# A nanobody against the DNA-binding domain of a spirochaete methyltransferase

The surface this nanobody covers combines a tryptophan-bearing N-terminal helix, the end of a neighbouring helix and a proline-rich loop near the C-terminus. It belongs to a methylated-DNA-[protein]-cysteine S-methyltransferase DNA binding domain-containing protein from unclassified Spirochaetota. None of these binders has been made or assayed, so every structure and binding effect is a prediction.

Target sequence: MKEQVMTIRWILSQIPYSRVCSYGGVAALAGVPLGARTVARLLHSCSKVDRLPWWRVIRSDGHIALPKGGGFEEQAARLAEEGIRVDSHGMVNLAEYAWYGPVPVQPGSSGQWPEA

Starting nanobody: EVQLVESGGGVVQPGGSLRLSCAASGFTLSDSFLYWYRQAAGIERELIASITFGDVKEYVDSVKGRFTISRDNSENTMYLQMNSLRAEDTGLYYCAAVPYNPYLIHLSDQKSYWGQGTLVTVSS

Numbering is sequential along each chain, with no antibody scheme. At the start, binder Phe33 bridges target Trp10, Ile11 and Pro102, while binder Tyr35, Tyr37, Ala96, Val98, Ser112 and Trp114 surround target Pro104. Each step mutates the parent, meaning the best design so far, and only an improvement is carried forward.

## The target's helices and the loops facing them

Step 1, I105E in CDR3, scores about level with the parent. The isoleucine only grazes target Trp10 and Ser13, and the glutamate finds no lasting partner. Such a marginal hydrophobic contact apparently costs little to give up.

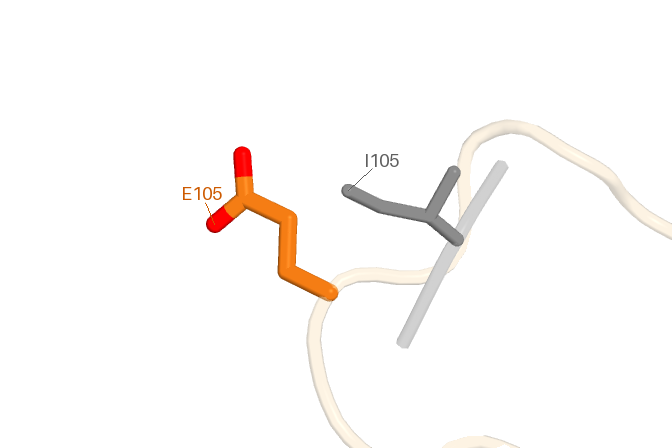
I105E, with the old binder laid onto the new pose: the old side chain is gray and the new one orange, while target residues, blue in close-ups, are too distant to be drawn here. The close-ups each come from a single predicted structure, whose polar contacts are dashed; the description keeps to bonds found in a majority of the models.

In step 2, F33V + Y35T is predicted to bind far more weakly. Both positions lie in CDR1. Binder Phe33 spans the target's first helix and its proline-rich loop, and binder Tyr35 hydrogen-bonds to the backbone of target Pro102 while lying against Val103 and Pro104. The mutant cannot be placed reliably on the target. Two short, branched side chains probably lack the reach of the rings, though their separate effects are unknown.

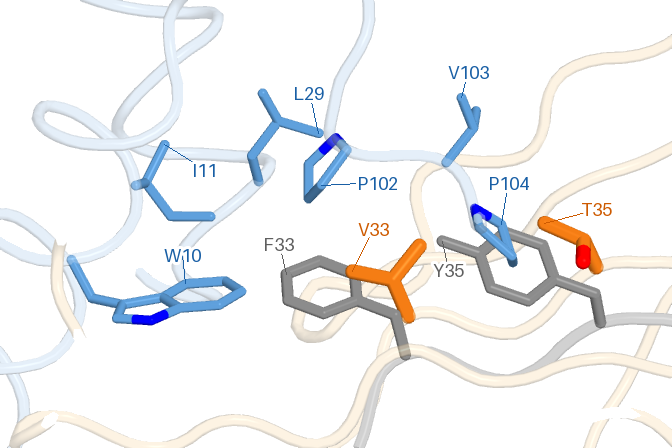
F33V + Y35T with target Trp10, Ile11, Leu29 and Pro102 to Pro104.

Step 3 makes F53L in CDR2, which scores above the parent and replaces it. The phenylalanine rests on target Thr7 and Ala30, whereas the leucine only brushes target Thr7 and Leu29. Contact becomes lighter, so added packing here does not explain the gain. A smaller, more flexible side chain may be easier to accommodate where the two helices meet.

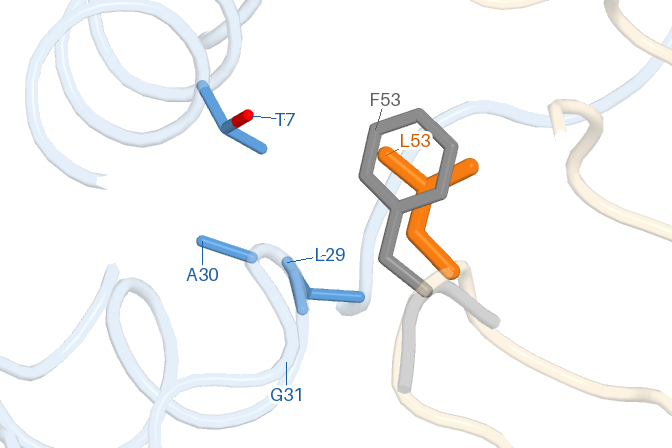
F53L beside target Thr7, Leu29, Ala30 and Gly31.

## The base of CDR3 and the proline-rich loop

Step 4, N101F + S112I, scores far below the new parent. Both original CDR3 residues form hydrogen bonds: Asn101 through its backbone to target Trp10, and Ser112 to the backbone of target Val105, close against Pro104. With larger hydrophobic residues at both sites, no dependable binding arrangement emerges. Crowding or a distorted CDR3 is plausible, but neither mutation can be singled out.

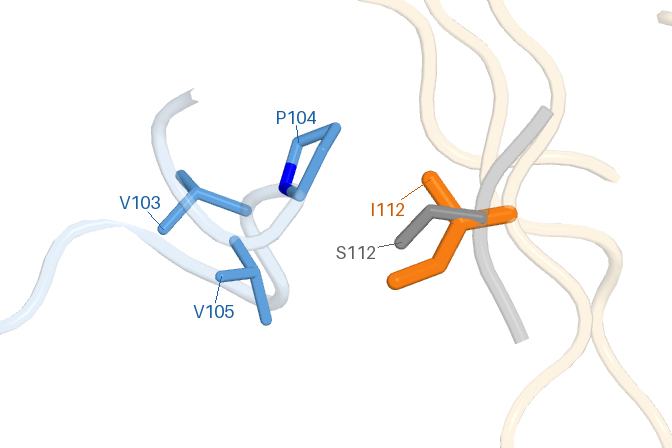
S112I next to target Val103, Pro104 and Val105.

V56A + S112N, step 5, is inferior by the score. In CDR2, alanine skims target Ala28 just as valine does. Binder Asn112 keeps the serine's contacts with target Pro104 and Val105, including the hydrogen bond. Only a framework contact, binder Arg45 with target Trp113, disappears, so the contacts offer no clear explanation.

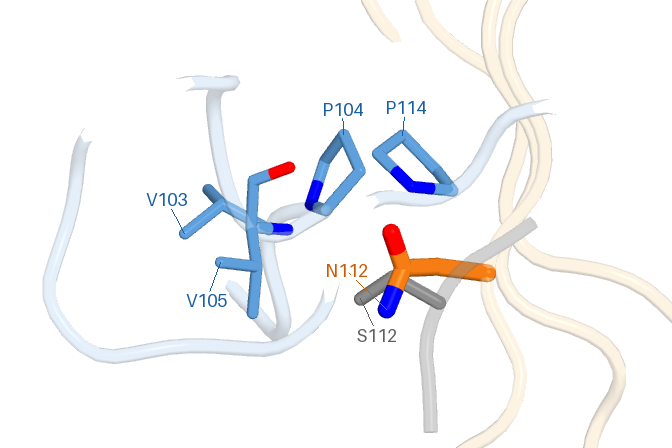
S112N with target Val103, Pro104, Val105 and Pro114.

## Around target Trp10, Leu29 and Tyr100

Step 6 combines I105L + D109G in CDR3 and leaves predicted binding about unchanged. Where isoleucine lightly touches target Ser13 and Gln14, leucine settles against target Arg9 and Trp10, and its backbone hydrogen-bonds to Ser13. Binder position 109 has no stable partner either way. The closer fit to the helix brings no net benefit for this pair.

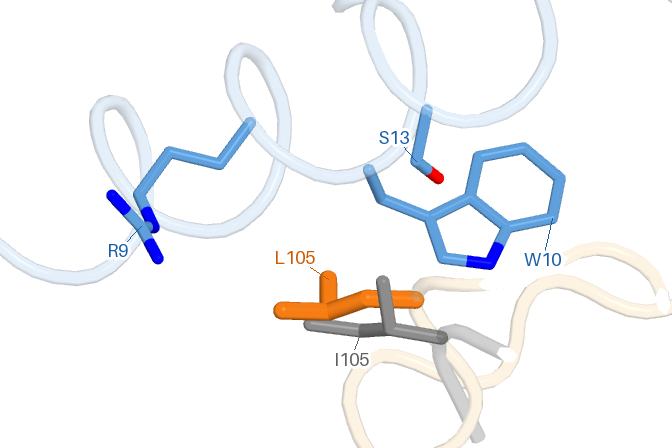
I105L alongside target Arg9, Trp10 and Ser13.

With E58R in step 7, the design again ties with the parent. This CDR2 glutamate makes no lasting contact, but arginine, whose flat guanidinium group suits aromatic rings, reaches target Tyr100 and Trp113. The binder shifts, and its Val56 gains target Ala28, while its Phe33 leaves target Leu29 and its Arg45 and Tyr94 leave target Trp113. The gains and losses may cancel.

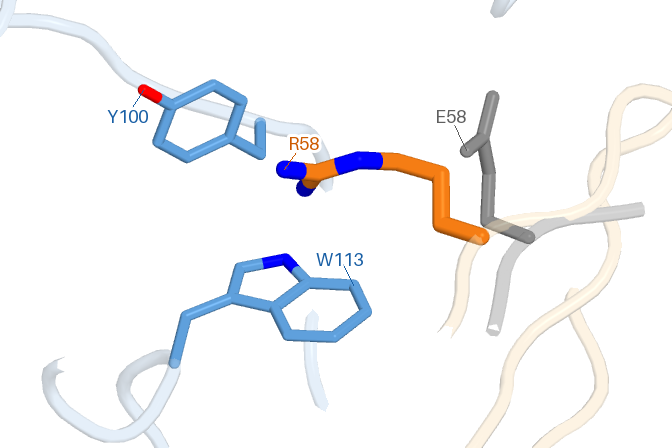
E58R with target Tyr100 and Trp113.

Step 8, Y100F in CDR3, makes no real difference to the score. Either ring lies against target Thr7 and Trp10. Because the mutation removes only a hydroxyl, that group probably contributes little in this parent, even though it is the likely source of a hydrogen bond to target Thr7 in the starting design.

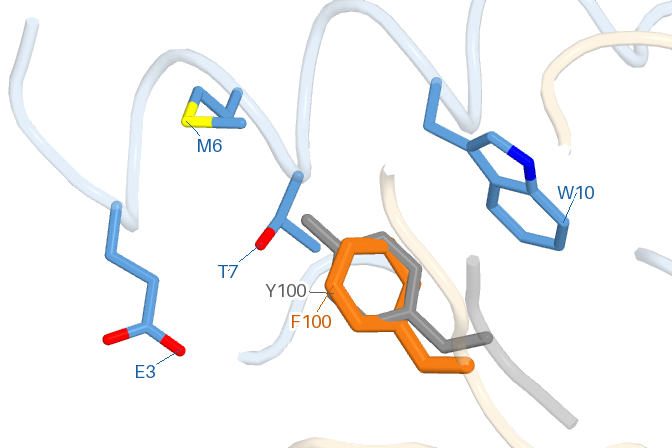
Y100F facing target Glu3, Met6, Thr7 and Trp10.

In step 9, T52M is predicted to bind about as tightly as the parent. Threonine and methionine both contact target Leu29 from CDR2. Elsewhere, binder Leu53 gains target Ala30, and hydrogen bonds form with target Ser13 and Asp50, but binder Phe33 and Leu107 lose target Leu29 and Gln14 respectively. This looks like an even trade.

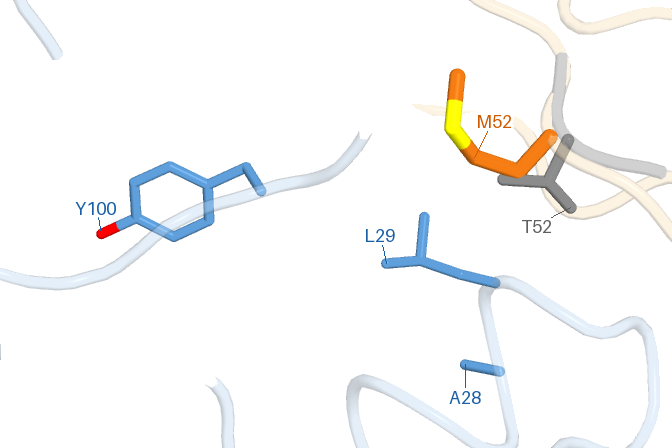
T52M near target Ala28, Leu29 and Tyr100.

Step 10 is Y35R alone, and it is far inferior by the score. In the parent, this CDR1 tyrosine covers target Pro104 and hydrogen-bonds to the backbone of target Pro102. With arginine, no convincing complex is predicted. Arginine can donate hydrogen bonds, but it replaces an aromatic face, a good partner for proline, with a charge that probably sits poorly in this nonpolar patch.

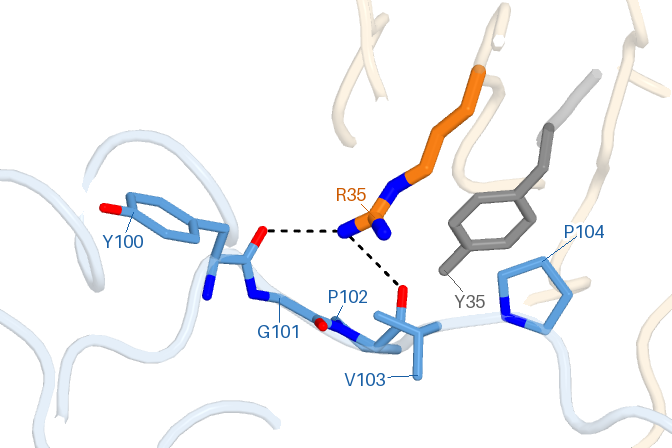
Y35R against the target loop from Tyr100 to Pro104.

Y103M, in step 11, scores much like the parent. Neither residue holds a steady contact with the target from this CDR3 position, so there seems to be little for the exchange to disturb. The parent still carries only F53L.

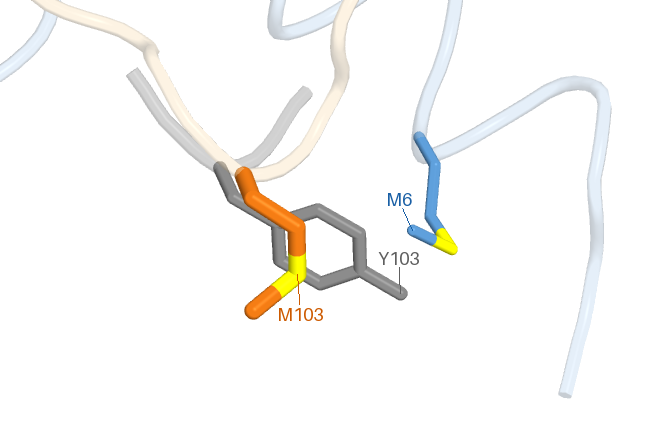
Y103M near target Met6.

For step 12, Y100W, the prediction is weaker binding. The binder's tyrosine contacts both target Thr7 and Trp10, while tryptophan retains only Trp10. Since phenylalanine is tolerated here, the missing hydroxyl is an unlikely cause. More probably, the larger indole fits less well against the helix.

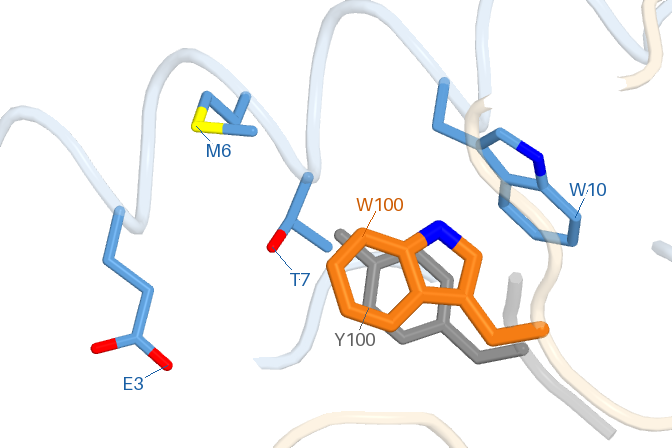
Y100W opposite target Glu3, Met6, Thr7 and Trp10.

Step 13, E58R + Y100V, is predicted to bind far more tightly and becomes the parent. Binder Arg58 lies on target Tyr100, which the glutamate does not engage, and binder Val100 keeps target Trp10 while releasing Thr7. The nanobody repositions, bringing its Leu53 onto target Ala30 and its Ile105 onto target Arg9 and Trp10. Binder Thr52 loosens from target Leu29, and binder Arg45 and Tyr94 lose target Trp113.

E58R alone is neutral on the same parent, so Y100V is needed for this gain, but whether valine would suffice without the arginine is unknown. One reading consistent with the phenylalanine and tryptophan results is that less bulk at binder position 100 lets the neighbouring loops seat better.

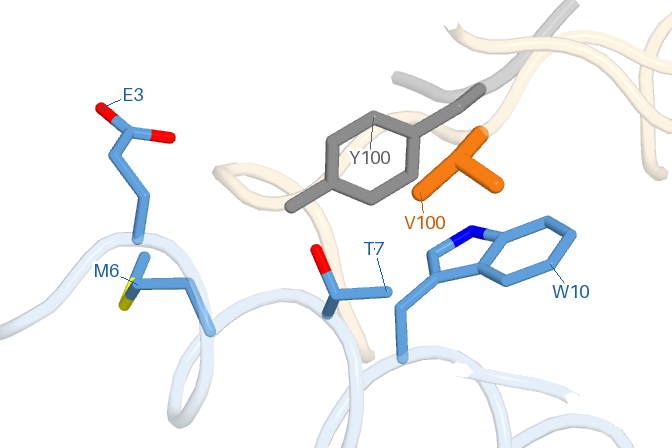
Y100V with target Glu3, Met6, Thr7 and Trp10.

## The middle of CDR3 and the edge of CDR2

Step 14 introduces N101G, which scores on a par with this parent. Asparagine and glycine both make only glancing contact with target Trp10. Within CDR3, Tyr103 gains that tryptophan, while Pro102 loses target Met6 and Ile105 loses target Arg9 and Trp10. The asparagine side chain appears dispensable, although removing it rearranges the contacts around it.

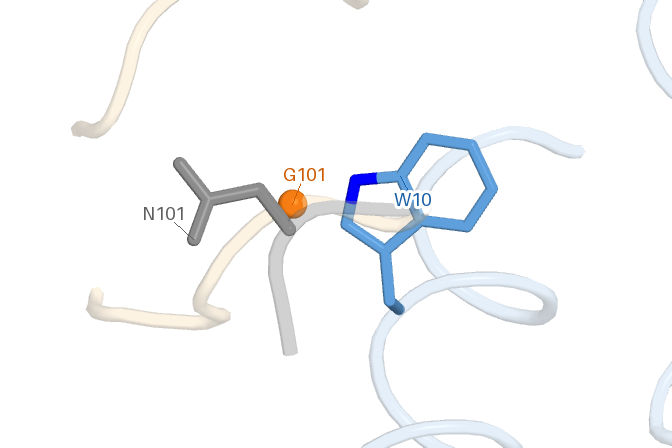
N101G beside target Trp10.

In step 15, I105L + Q110G is neither superior nor inferior by the score. Leucine preserves the packing against target Arg9, Trp10 and Asp50, but the backbone hydrogen bond to target Ser13 is absent. Glycine also gives up the bond from binder Gln110 to the backbone of target Val103. Neither bond seems essential, perhaps because water can satisfy the same groups.

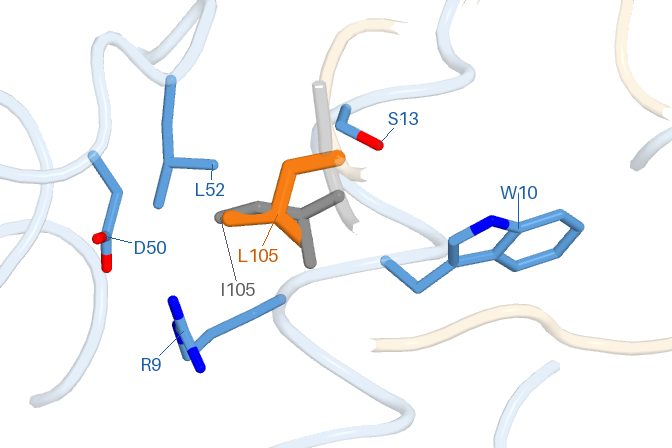
I105L among target Arg9, Trp10, Ser13, Asp50 and Leu52.

Step 16 takes I105L by itself, with essentially the same predicted affinity as the parent. The leucine keeps target Arg9 and Trp10 and the backbone bond to Ser13, losing only the contact with target Asp50. This site apparently accepts either branching pattern.

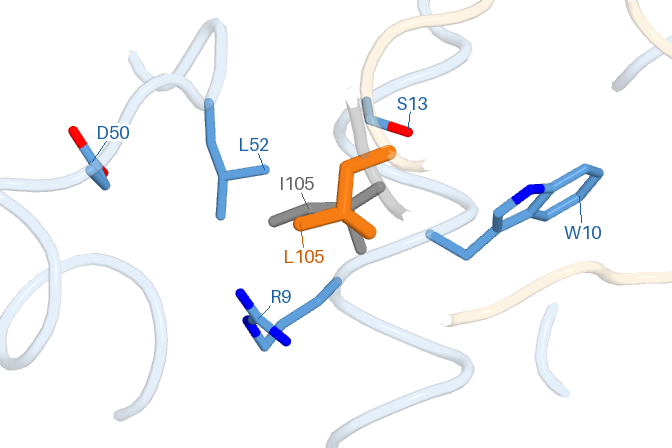
The single mutation I105L with target Arg9, Trp10, Ser13, Asp50 and Leu52.

Step 17 repeats I105L + D109G on the current parent, and the score holds steady. Leucine now reproduces all the isoleucine's contacts, including target Asp50, while binder position 109 stays unengaged. Set beside the previous step, this suggests that touching target Asp50 from here matters little.

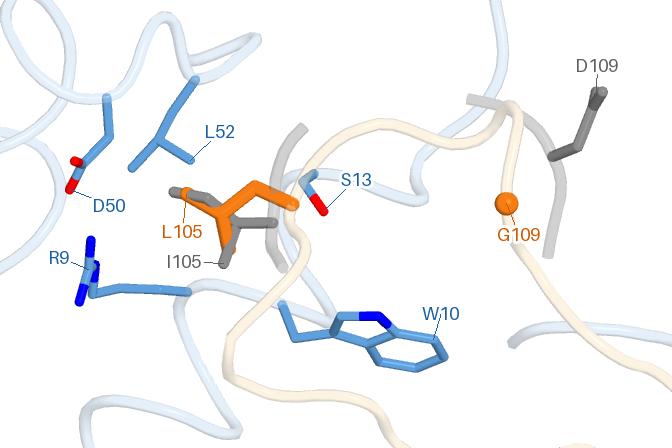
I105L + D109G, with target Arg9, Trp10, Ser13, Asp50 and Leu52.

D109G alone, step 18, also scores alongside the parent. Neither aspartate nor glycine has a regular partner on the target, although binder Val98 picks up target Pro102. Removing the charge and freeing the backbone seem to have little net effect at this point in CDR3.

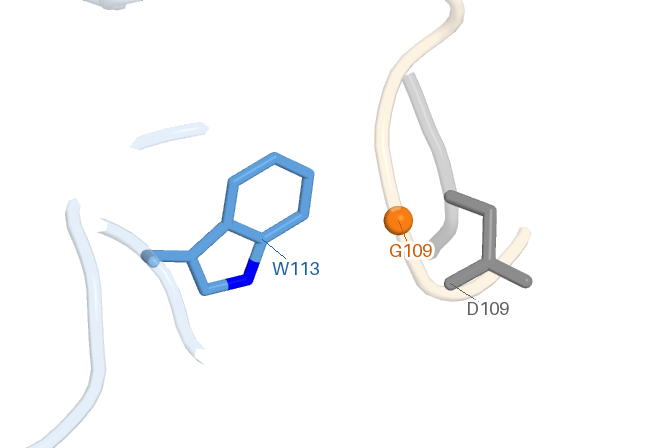
D109G with target Trp113.

Step 19, T52I in CDR2, leaves predicted binding where it is. Threonine sits at the limit of contact with target Ala28 and Leu29, whereas isoleucine rests firmly on Leu29. Binder Arg58 also gains a hydrogen bond to the backbone of target Tyr100. Both changes look favorable, so the contacts do not explain the flat result.

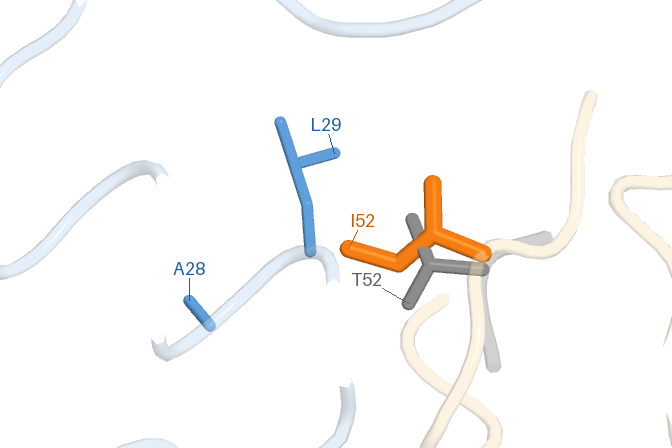
T52I next to target Ala28 and Leu29.

## The interface as a whole

The best design overall comes from step 13 and carries F53L + E58R + Y100V. It scores far above the starting nanobody, and its interface is predicted with moderate confidence.

Final nanobody: EVQLVESGGGVVQPGGSLRLSCAASGFTLSDSFLYWYRQAAGIERELIASITLGDVKRYVDSVKGRFTISRDNSENTMYLQMNSLRAEDTGLYYCAAVPVNPYLIHLSDQKSYWGQGTLVTVSS

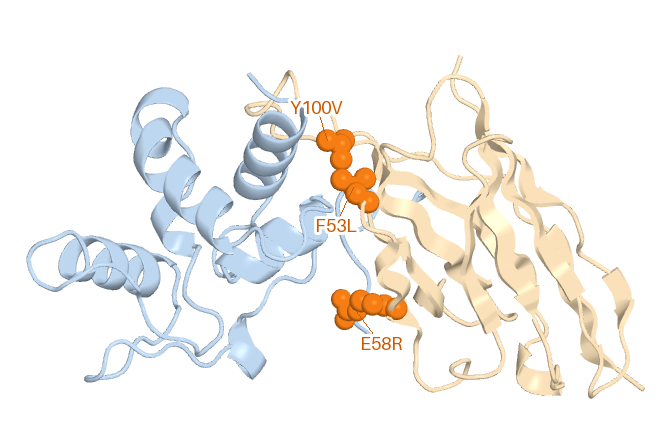
The final complex, with the target pale blue, the binder pale orange and the side chains of F53L + E58R + Y100V as orange spheres.

The predictions favor a binder that holds both target Trp10 and the target loop around Pro104. Aromatic residues in CDR1 appear central, with direct evidence for binder Tyr35, which supplies both a ring and a hydrogen bond. The case for binder Phe33 rests on its bridging contacts and a double mutant. Binder Tyr37, Ala96, Val98 and Trp114 help enclose target Pro104 but are never varied. Beside them, the small, polar Ser112 is the safer choice, since both pairs that replace it score lower.

Against the target's helices, the predictions prefer modest aliphatic side chains: leucine at binder position 53 and valine at 100, the latter together with Arg58 reaching target Tyr100. Isoleucine and leucine serve equally at binder position 105, and the substitutions at 52, 103 and 109 bring no gain.

The changes to avoid, by these predictions, are shrinking both CDR1 aromatics, putting arginine at binder position 35, enlarging position 100 to tryptophan, and placing bulky hydrophobic residues at 101 and 112 together. Extra contacts alone are a poor guide to predicted binding on this surface.